Mutants of a nanobody against a HigB family toxin

The target is a type II toxin-antitoxin system HigB family toxin from Alphaproteobacteria.

Target sequence: MGTCCLRSCVRSLAPSVERWYALVKAANWTSTGDVQKAAPRAKVLNSERVRFEIAGGDFRLVAAFDFRRQIAFVKFVGTHAEYDRIDALTVSHF

Starting nanobody, numbered sequentially along the chain: DVQLVESGGGLVQPGGSLRLSCAASGFSLIEAYASWFRQAPGKEREFIGAILGPGGNTYYADSEKGRFTISRDNSKNTLYLQMNSLRPEDTAVYYCAARDLNLLPIGGDTRYWGQGTLVTVSS

A model of the two together, with the target as the first chain:
């Protein structure tokens, strides 16, 4: 699993967030189990939160899902190193 | 009623500078993925860069050569594009776009677009 220390890797983050969004946009998810099936490398953190790997694993994205209302909330986006310094269950950068 | 309104476009000489503005209403840019695109005549719309999160982290397309800077004024809910060392090939309609990351419909699309502002770089 790589860390993103290079300028070109940092410049890749925004397109990777857009690709992640495209996954959510095309989804018909009603549980974190559905999310895990669609993104096998993602880690289900609890009944609402899932951590995703994006940009080839250089970045982490944490999303919370309200499956009843069919809404996703991005809570964190950052490098692997930045992710290691936050509490993924409580972070709310957004 | 979400609205993005670009301004600041116009005619500028090669080598000049120009700052574009995008005033947002109906949502907060601090909670958004906000970005700039451009479309030159006869070409596809091209991503320039984006800013996201409360920290204001900026990201630029790999093709961007460091002449453009994206910034945000949260008190005015306004996104900016500072363009320096302009060249005739920068002539395009410039668009801002935004997506509220604190409200993403599963299976839906919430990206908003402005109407665009024309930048012409010519002697």
């Amino acid at each position: 699993m790589g860390t993103c220390c290079l300028r070109s890797c940092v410049r890749s983050l925004a397109p990777s967030v857009e690709r992640w969004y495209a996954l959510v946009k095309a989804a018909n998810w009603t549980s974190t189990g559905d999310v895990q099936k669609a993104a096998p490398r993602a880690k289900v953190l609890n009944s609402e939160r899932v951590r995703f790997e994006i940009a080839g694993g250089d970045f982490r994205l944490v999303a919370a899902f309200d499956f009843r209302r069919q809404i996703a909330f991005v809570k964190f986006v950052g490098t692997h190193a930045e992710y290691d310094r936050i509490d993924a269950l409580t972070v709310s950068h957004f | 009623d979400v609205q993005l309104v670009e301004s600041g476009g116009g005619l500028v000489q090669p080598g000049g500078s120009l700052r574009l503005s995008c005033a947002a209403s109906g949502f907060s840019l601090i909670e958004a993925y906000a970005s700039w695109f451009r479309q030159a005549p006869g070409k596809e719309r091209e991503f320039i860069g984006a800013i996201l999160g409360p920290g204001g982290n900026t990201y630029y397309a790999d093709s961007e050569k460091g002449r453009f800077t994206i910034s945000r004024d949260n008190s005015k809910n306004t996104l900016y594009l500072q363009m320096n060392s302009l060249r005739p090939e920068d002539t395009a309609v410039y668009y801002c776009a935004a997506r509220d990351l604190n409200l993403l419909p599963i299976g839906g699309d919430t990206r908003y677009w402005g109407q665009g502002t024309l930048v012409t770089v010519s002697s």

Every structure and binding outcome here is a computed prediction, with no experimental measurement behind it.

1. Problem: Binder R99, in CDR3, forms a salt bridge with target E18 and rests against Y21. Is the R99I mutant predicted to bind at least as well as the starting design? Solution: Yes, and it surpasses it by far. I99 gives up the salt bridge but keeps the Y21 contact. Among other shifts, binder E31, L103 and I106 gain contacts with target F94, F73 and W29, respectively. A nonpolar side chain may suit the Y21 ring better, especially as binder R111 still pairs with E18. This mutant becomes the working design.

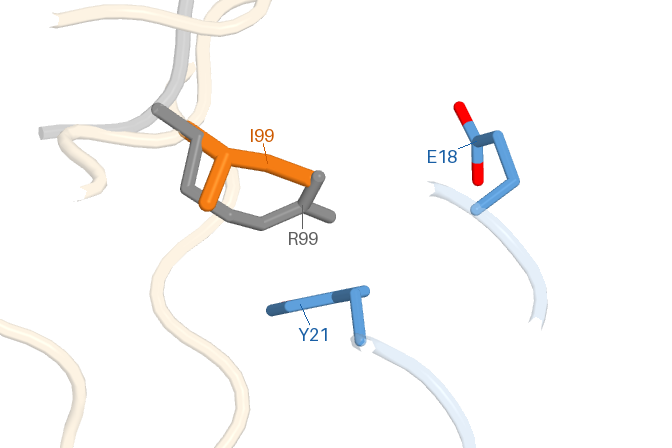
R99I beside target E18 and Y21, with the old side chain in gray, the new one in orange and target residues in blue. Here and below, any dashes link polar atoms that lie close in one sampled model; the text counts only contacts that most of the models share.

2. Problem: Binder L104, in CDR3, lies against target W20, Y21 and A72 and shares a backbone hydrogen bond with A72. After L104Y, how well is the nanobody expected to bind? Solution: Far less well than before. Y104 keeps those contacts, reaches target V24 and hydrogen bonds to the Y21 backbone, but binder T110 and R111 lose their backbone bonds to Y21. The larger ring may disturb how the loop settles around that residue. L104 stays.

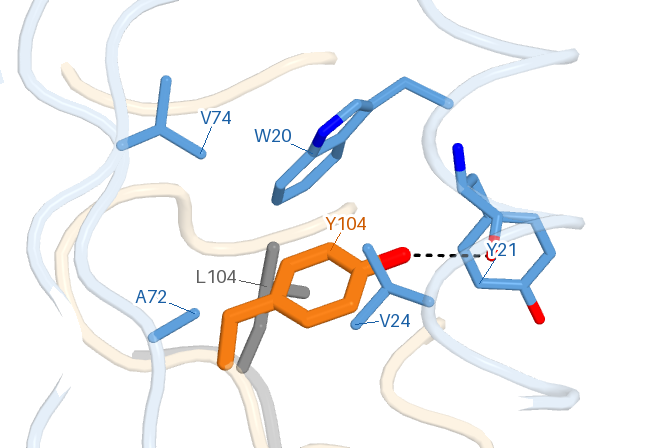
L104Y with target W20, Y21, V24, A72 and V74.

3. Problem: Binder E31, in CDR1, touches target F94. What is the predicted effect of E31N on binding? Solution: Positive. N31 touches the same residue, so the contacts do not explain the gain. One possibility is that a neutral side chain is easier to accommodate beside a hydrophobic ring than a charged one. E31N joins the working design.

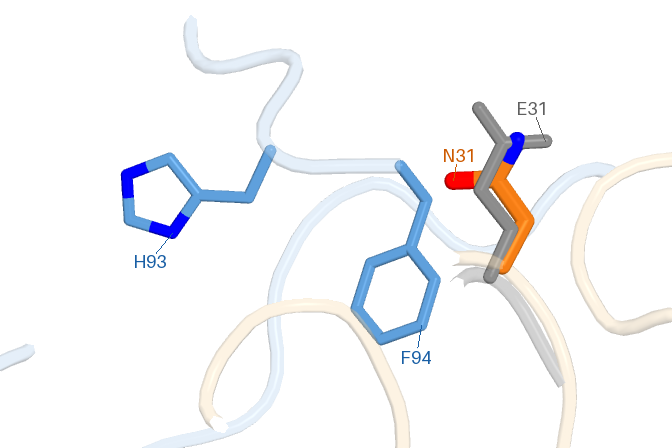
E31N with target H93 and F94.

4. Problem: Binder T110, in CDR3, hydrogen bonds through its backbone to target Y21. How does T110W change predicted affinity? Solution: It lowers it. W110 keeps the backbone bond, and its indole finds no partner on the target. The contacts leave the loss unexplained, though so bulky a group might strain the loop. T110 is retained.

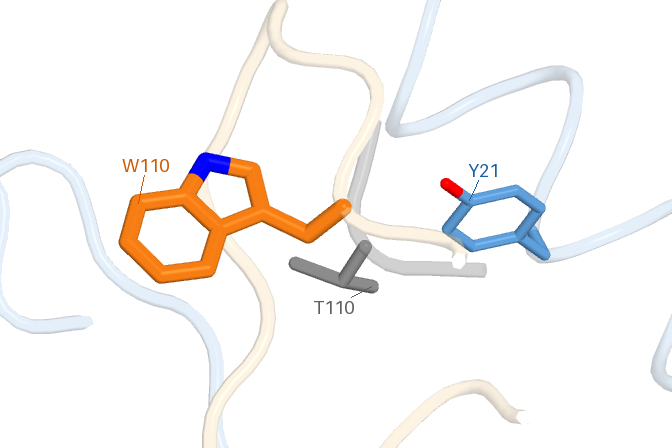
T110W with target Y21.

5. Problem: Binder N31 rests on target F94, while binder N102, in CDR3, only grazes target F73 and F94. Do N31G and N102A together strengthen the nanobody's hold? Solution: Yes, modelled binding strengthens. G31 now just brushes F94, A102 remains in marginal contact, and binder L104 gains a contact with target V24. Neither amide seems necessary, but the gain cannot be assigned to either mutation alone. Both enter the working design.

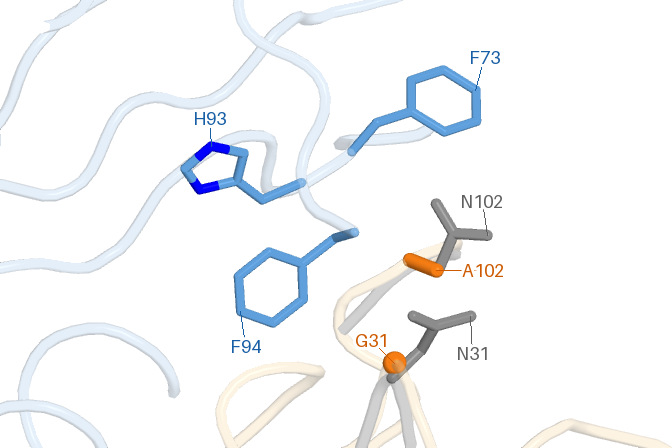
N31G and N102A with target F73, H93 and F94.

6. Problem: Binder G107, in CDR3, shares a backbone hydrogen bond with target V24. Is G107F predicted to at least equal the working design? Solution: No, it falls short. F107 leans on target Q70, and the V24 bond disappears. Neighboring contacts shift too: binder G108 gains a hydrogen bond to target K25, while binder D109 loses one to target Y21. Glycine probably permits a close backbone approach that phenylalanine cannot. G107 stays.

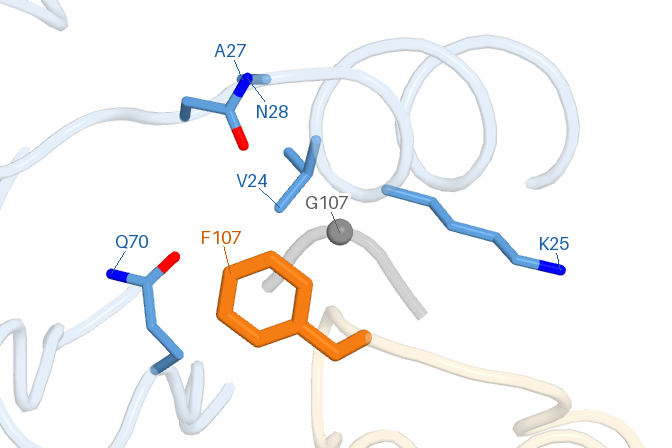
G107F with target V24, K25, A27, N28 and Q70.

7. Problem: Binder I99 sits against target Y21. After I99W, how well is the nanobody expected to bind? Solution: Much less well than before. W99 touches target V17 as well as Y21, and binder Y33 and F47 gain contacts around target A14, but binder L104 loses target V24. The indole may be too large for this space, shifting the binder in a way that extra contacts cannot repay. I99 is kept.

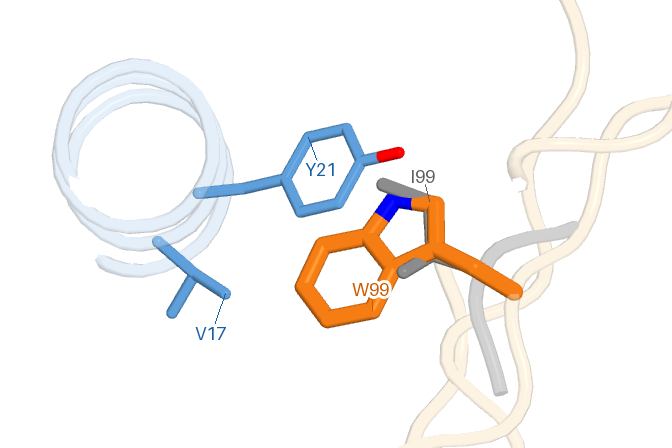
I99W with target V17 and Y21.

8. Problem: Binder P54, in CDR2, lies against F94, the target's last residue. What is the computed effect of P54I on binding? Solution: Negative. I54 meets target H93 instead, and binder L104 loses target V24, although binder F47 gains target A14. Proline's rigid ring may hold the CDR2 turn in a shape that suits the target's tail. P54 remains.

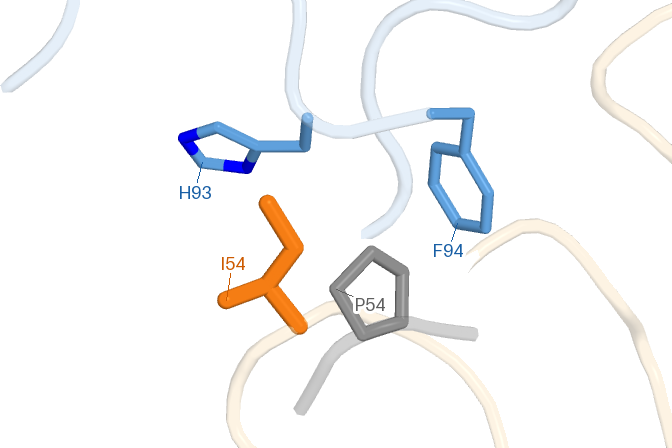
P54I with target H93 and F94.

9. Problem: Binder G108, in CDR3, makes only glancing contact with target Y21 and K25. How does G108R change predicted affinity? Solution: It raises it. R108 forms a backbone-to-backbone hydrogen bond with K25, at the end of a target helix. No new salt bridge appears, so the benefit may come from a less flexible backbone more than from the charge. G108R is carried forward.

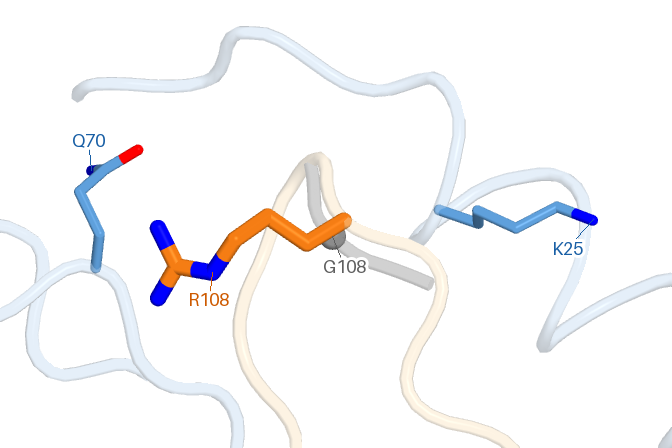
G108R with target K25 and Q70.

10. Problem: Binder L103, in CDR3, touches I71 on a target strand. Does L103W strengthen the nanobody's hold? Solution: No, predicted binding stays roughly where it was. W103 spreads across target R69, I71 and F73, and binder P105 also reaches I71. This position seems open enough for a large ring, but leucine may already supply the useful hydrophobic contact. The working design keeps L103.

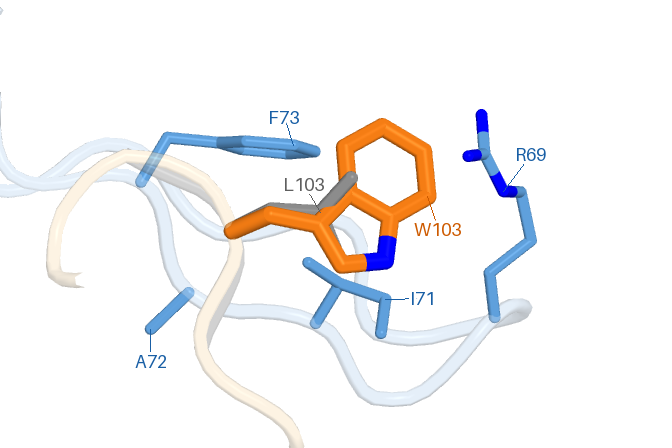
L103W with target R69, I71, A72 and F73.

11. Problem: Binder I106, in CDR3, nestles among target A27, F65, Q70 and I71, with a backbone hydrogen bond to Q70. Is I106R predicted to bind at least as well as the working design? Solution: No, it falls far short. R106 keeps the backbone bond and adds hydrogen bonds to target N28 and the A27 backbone, but it leaves F65 and I71. The charged group probably turns away from a hydrophobic pocket, and its new polar bonds seem a poor exchange. I106 stays.

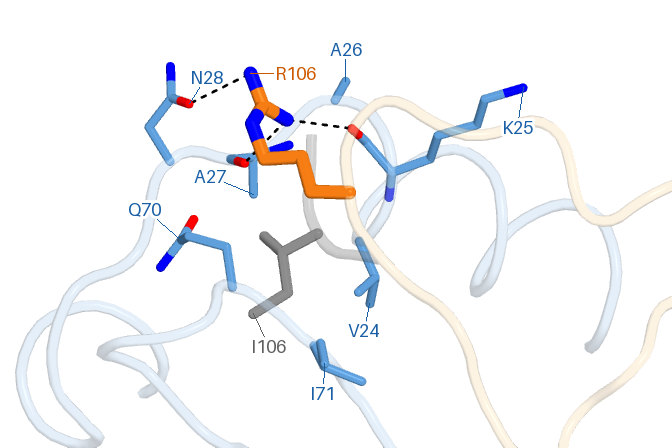
I106R with target V24, K25, A26, A27, N28, Q70 and I71.

12. Problem: Binder I106 still occupies the pocket by target F65 and I71. After I106Y, how well is the nanobody expected to bind? Solution: About as well as before. Y106 keeps both contacts, trades target A27 for V24, W29 and A72, and adds hydrogen bonds to Q70 and the W29 backbone. The pocket appears to accept a ring, but losses elsewhere, including the salt bridge from binder D62 to target R11, may offset the gains. The working design is unchanged.

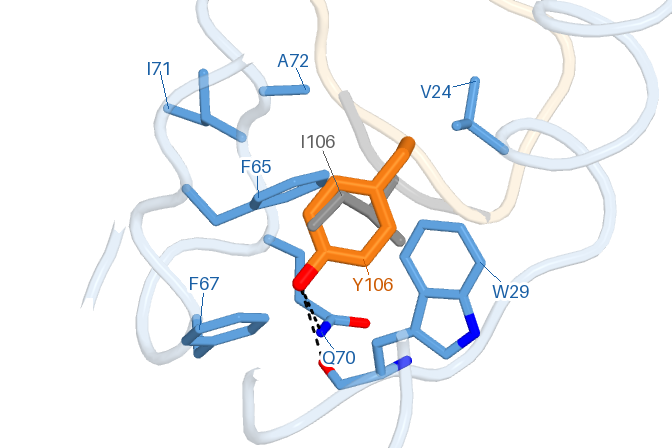
I106Y with target V24, W29, F65, F67, Q70, I71 and A72.

13. Problem: Binder L101, in CDR3, lies against target V74 and F94 and pairs its backbone with that of V74. What is the predicted effect of L101D on binding? Solution: Negative, and strongly so. The mutant cannot be placed reliably on the target, so its contacts are unknown. Burying a carboxylate among nonpolar side chains is costly, which plausibly unseats this part of the loop. L101 is retained.

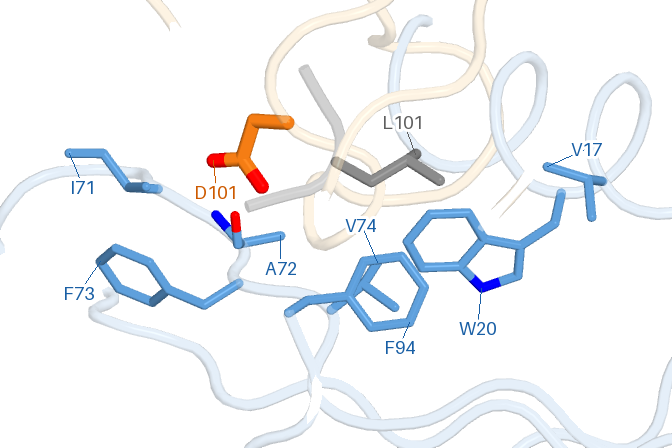
L101D laid onto the working design's pose, with target V17, W20, I71, A72, F73, V74 and F94.

14. Problem: Binder T58, in CDR2, only skims target V10. How does T58V change predicted affinity? Solution: It leaves it about unchanged. V58 has no consistent contact with the target. Swapping a hydroxyl for a methyl group preserves the side chain's shape and probably matters little at the rim of the interface. T58 stays.

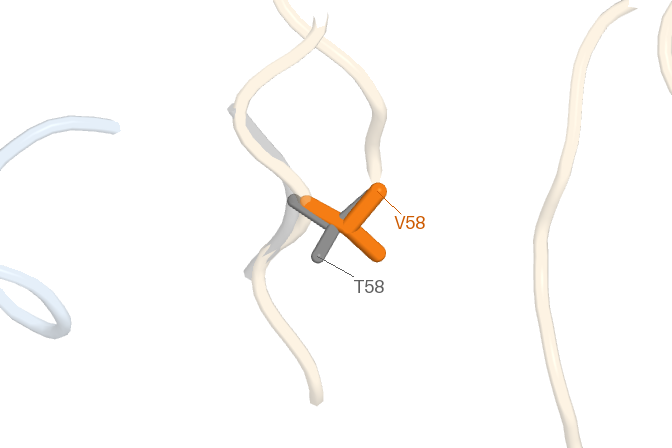
T58V, with no target residue near enough to be drawn.

15. Problem: Binder I106 contacts target A27, F65, Q70 and I71. Does I106F strengthen the nanobody's hold? Solution: No, modelled binding stays about level. F106 keeps the Q70 backbone bond and exchanges target A27 for V24, W29, F67 and A72. Meanwhile, binder Y59 and D62 lose target R11, and binder L104 loses V24. As with tyrosine, a fuller pocket seems to come at a price elsewhere. I106 is kept.

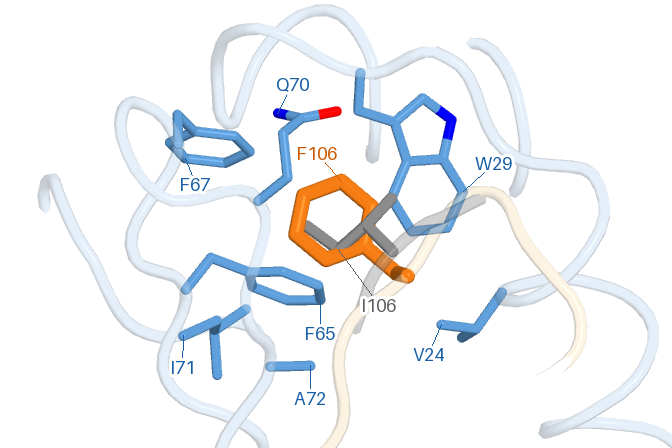
I106F with target V24, W29, F65, F67, Q70, I71 and A72.

16. Problem: Binder I99 has target Y21 as its partner. Is I99F predicted to at least equal the working design? Solution: Yes, it roughly matches it. F99 touches target V17 and Y21, and binder L101 also reaches V17, while binder D62 loses its salt bridge to target R11. Tryptophan touches the same residues and fares far worse, which suggests room for a single ring but not a fused pair. With no clear gain, I99 remains.

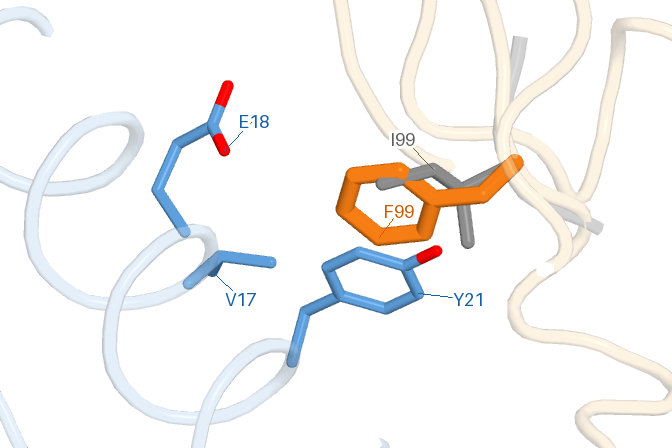
I99F with target V17, E18 and Y21.

17. Problem: Binder Y59, in CDR2, covers R11, A14 and P15 on a helical stretch of the target. After Y59L, how well is the nanobody expected to bind? Solution: Less well than before. L59 keeps A14 but trades R11 and P15 for target V10 and L13. A flat aromatic ring may fit against arginine and proline better than a branched side chain can. Y59 stays.

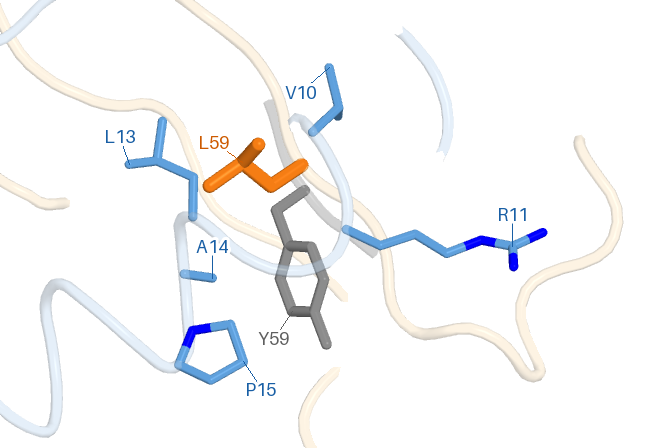
Y59L with target V10, R11, L13, A14 and P15.

The best design overall is mutant 9, which carries E31G, R99I, N102A and G108R relative to the starting nanobody. It is predicted to bind far better than the start, and its interface is modelled with confidence.

Final sequence: DVQLVESGGGLVQPGGSLRLSCAASGFSLIGAYASWFRQAPGKEREFIGAILGPGGNTYYADSEKGRFTISRDNSKNTLYLQMNSLRPEDTAVYYCAAIDLALLPIGRDTRYWGQGTLVTVSS

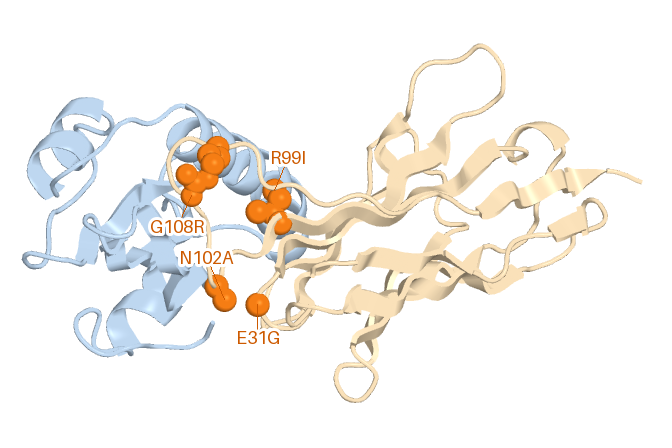
The whole final complex, with the target in pale blue, the binder in pale orange and the side chains that differ from the start as orange spheres.

For this target, the predictions favor a CDR3 that combines backbone hydrogen bonds with hydrophobic side chains. Binder L101, L104 and I106 pair with the backbone of target V74, A72 and Q70, while binder G107 and R108 bond to the backbone of target V24 and K25. Leucine is favored at binder positions 101 and 104, and glycine at 107. Position 106 accepts isoleucine, phenylalanine or tyrosine, position 103 leucine or tryptophan, and position 99, beside target Y21, isoleucine or phenylalanine. Outside CDR3, the models prefer binder P54, Y59 and a small, uncharged residue at 31.

The predictions weigh most heavily against charge at the binder's hydrophobic positions, as with arginine at 99 or 106 and aspartate at 101, and against oversized rings, as with tryptophan at 99 or tyrosine at 104. They also disfavor phenylalanine at 107 and tryptophan at 110. Overall they favor side chains that fit their sites and preserve the loop's backbone bonds over those that merely touch more of the target.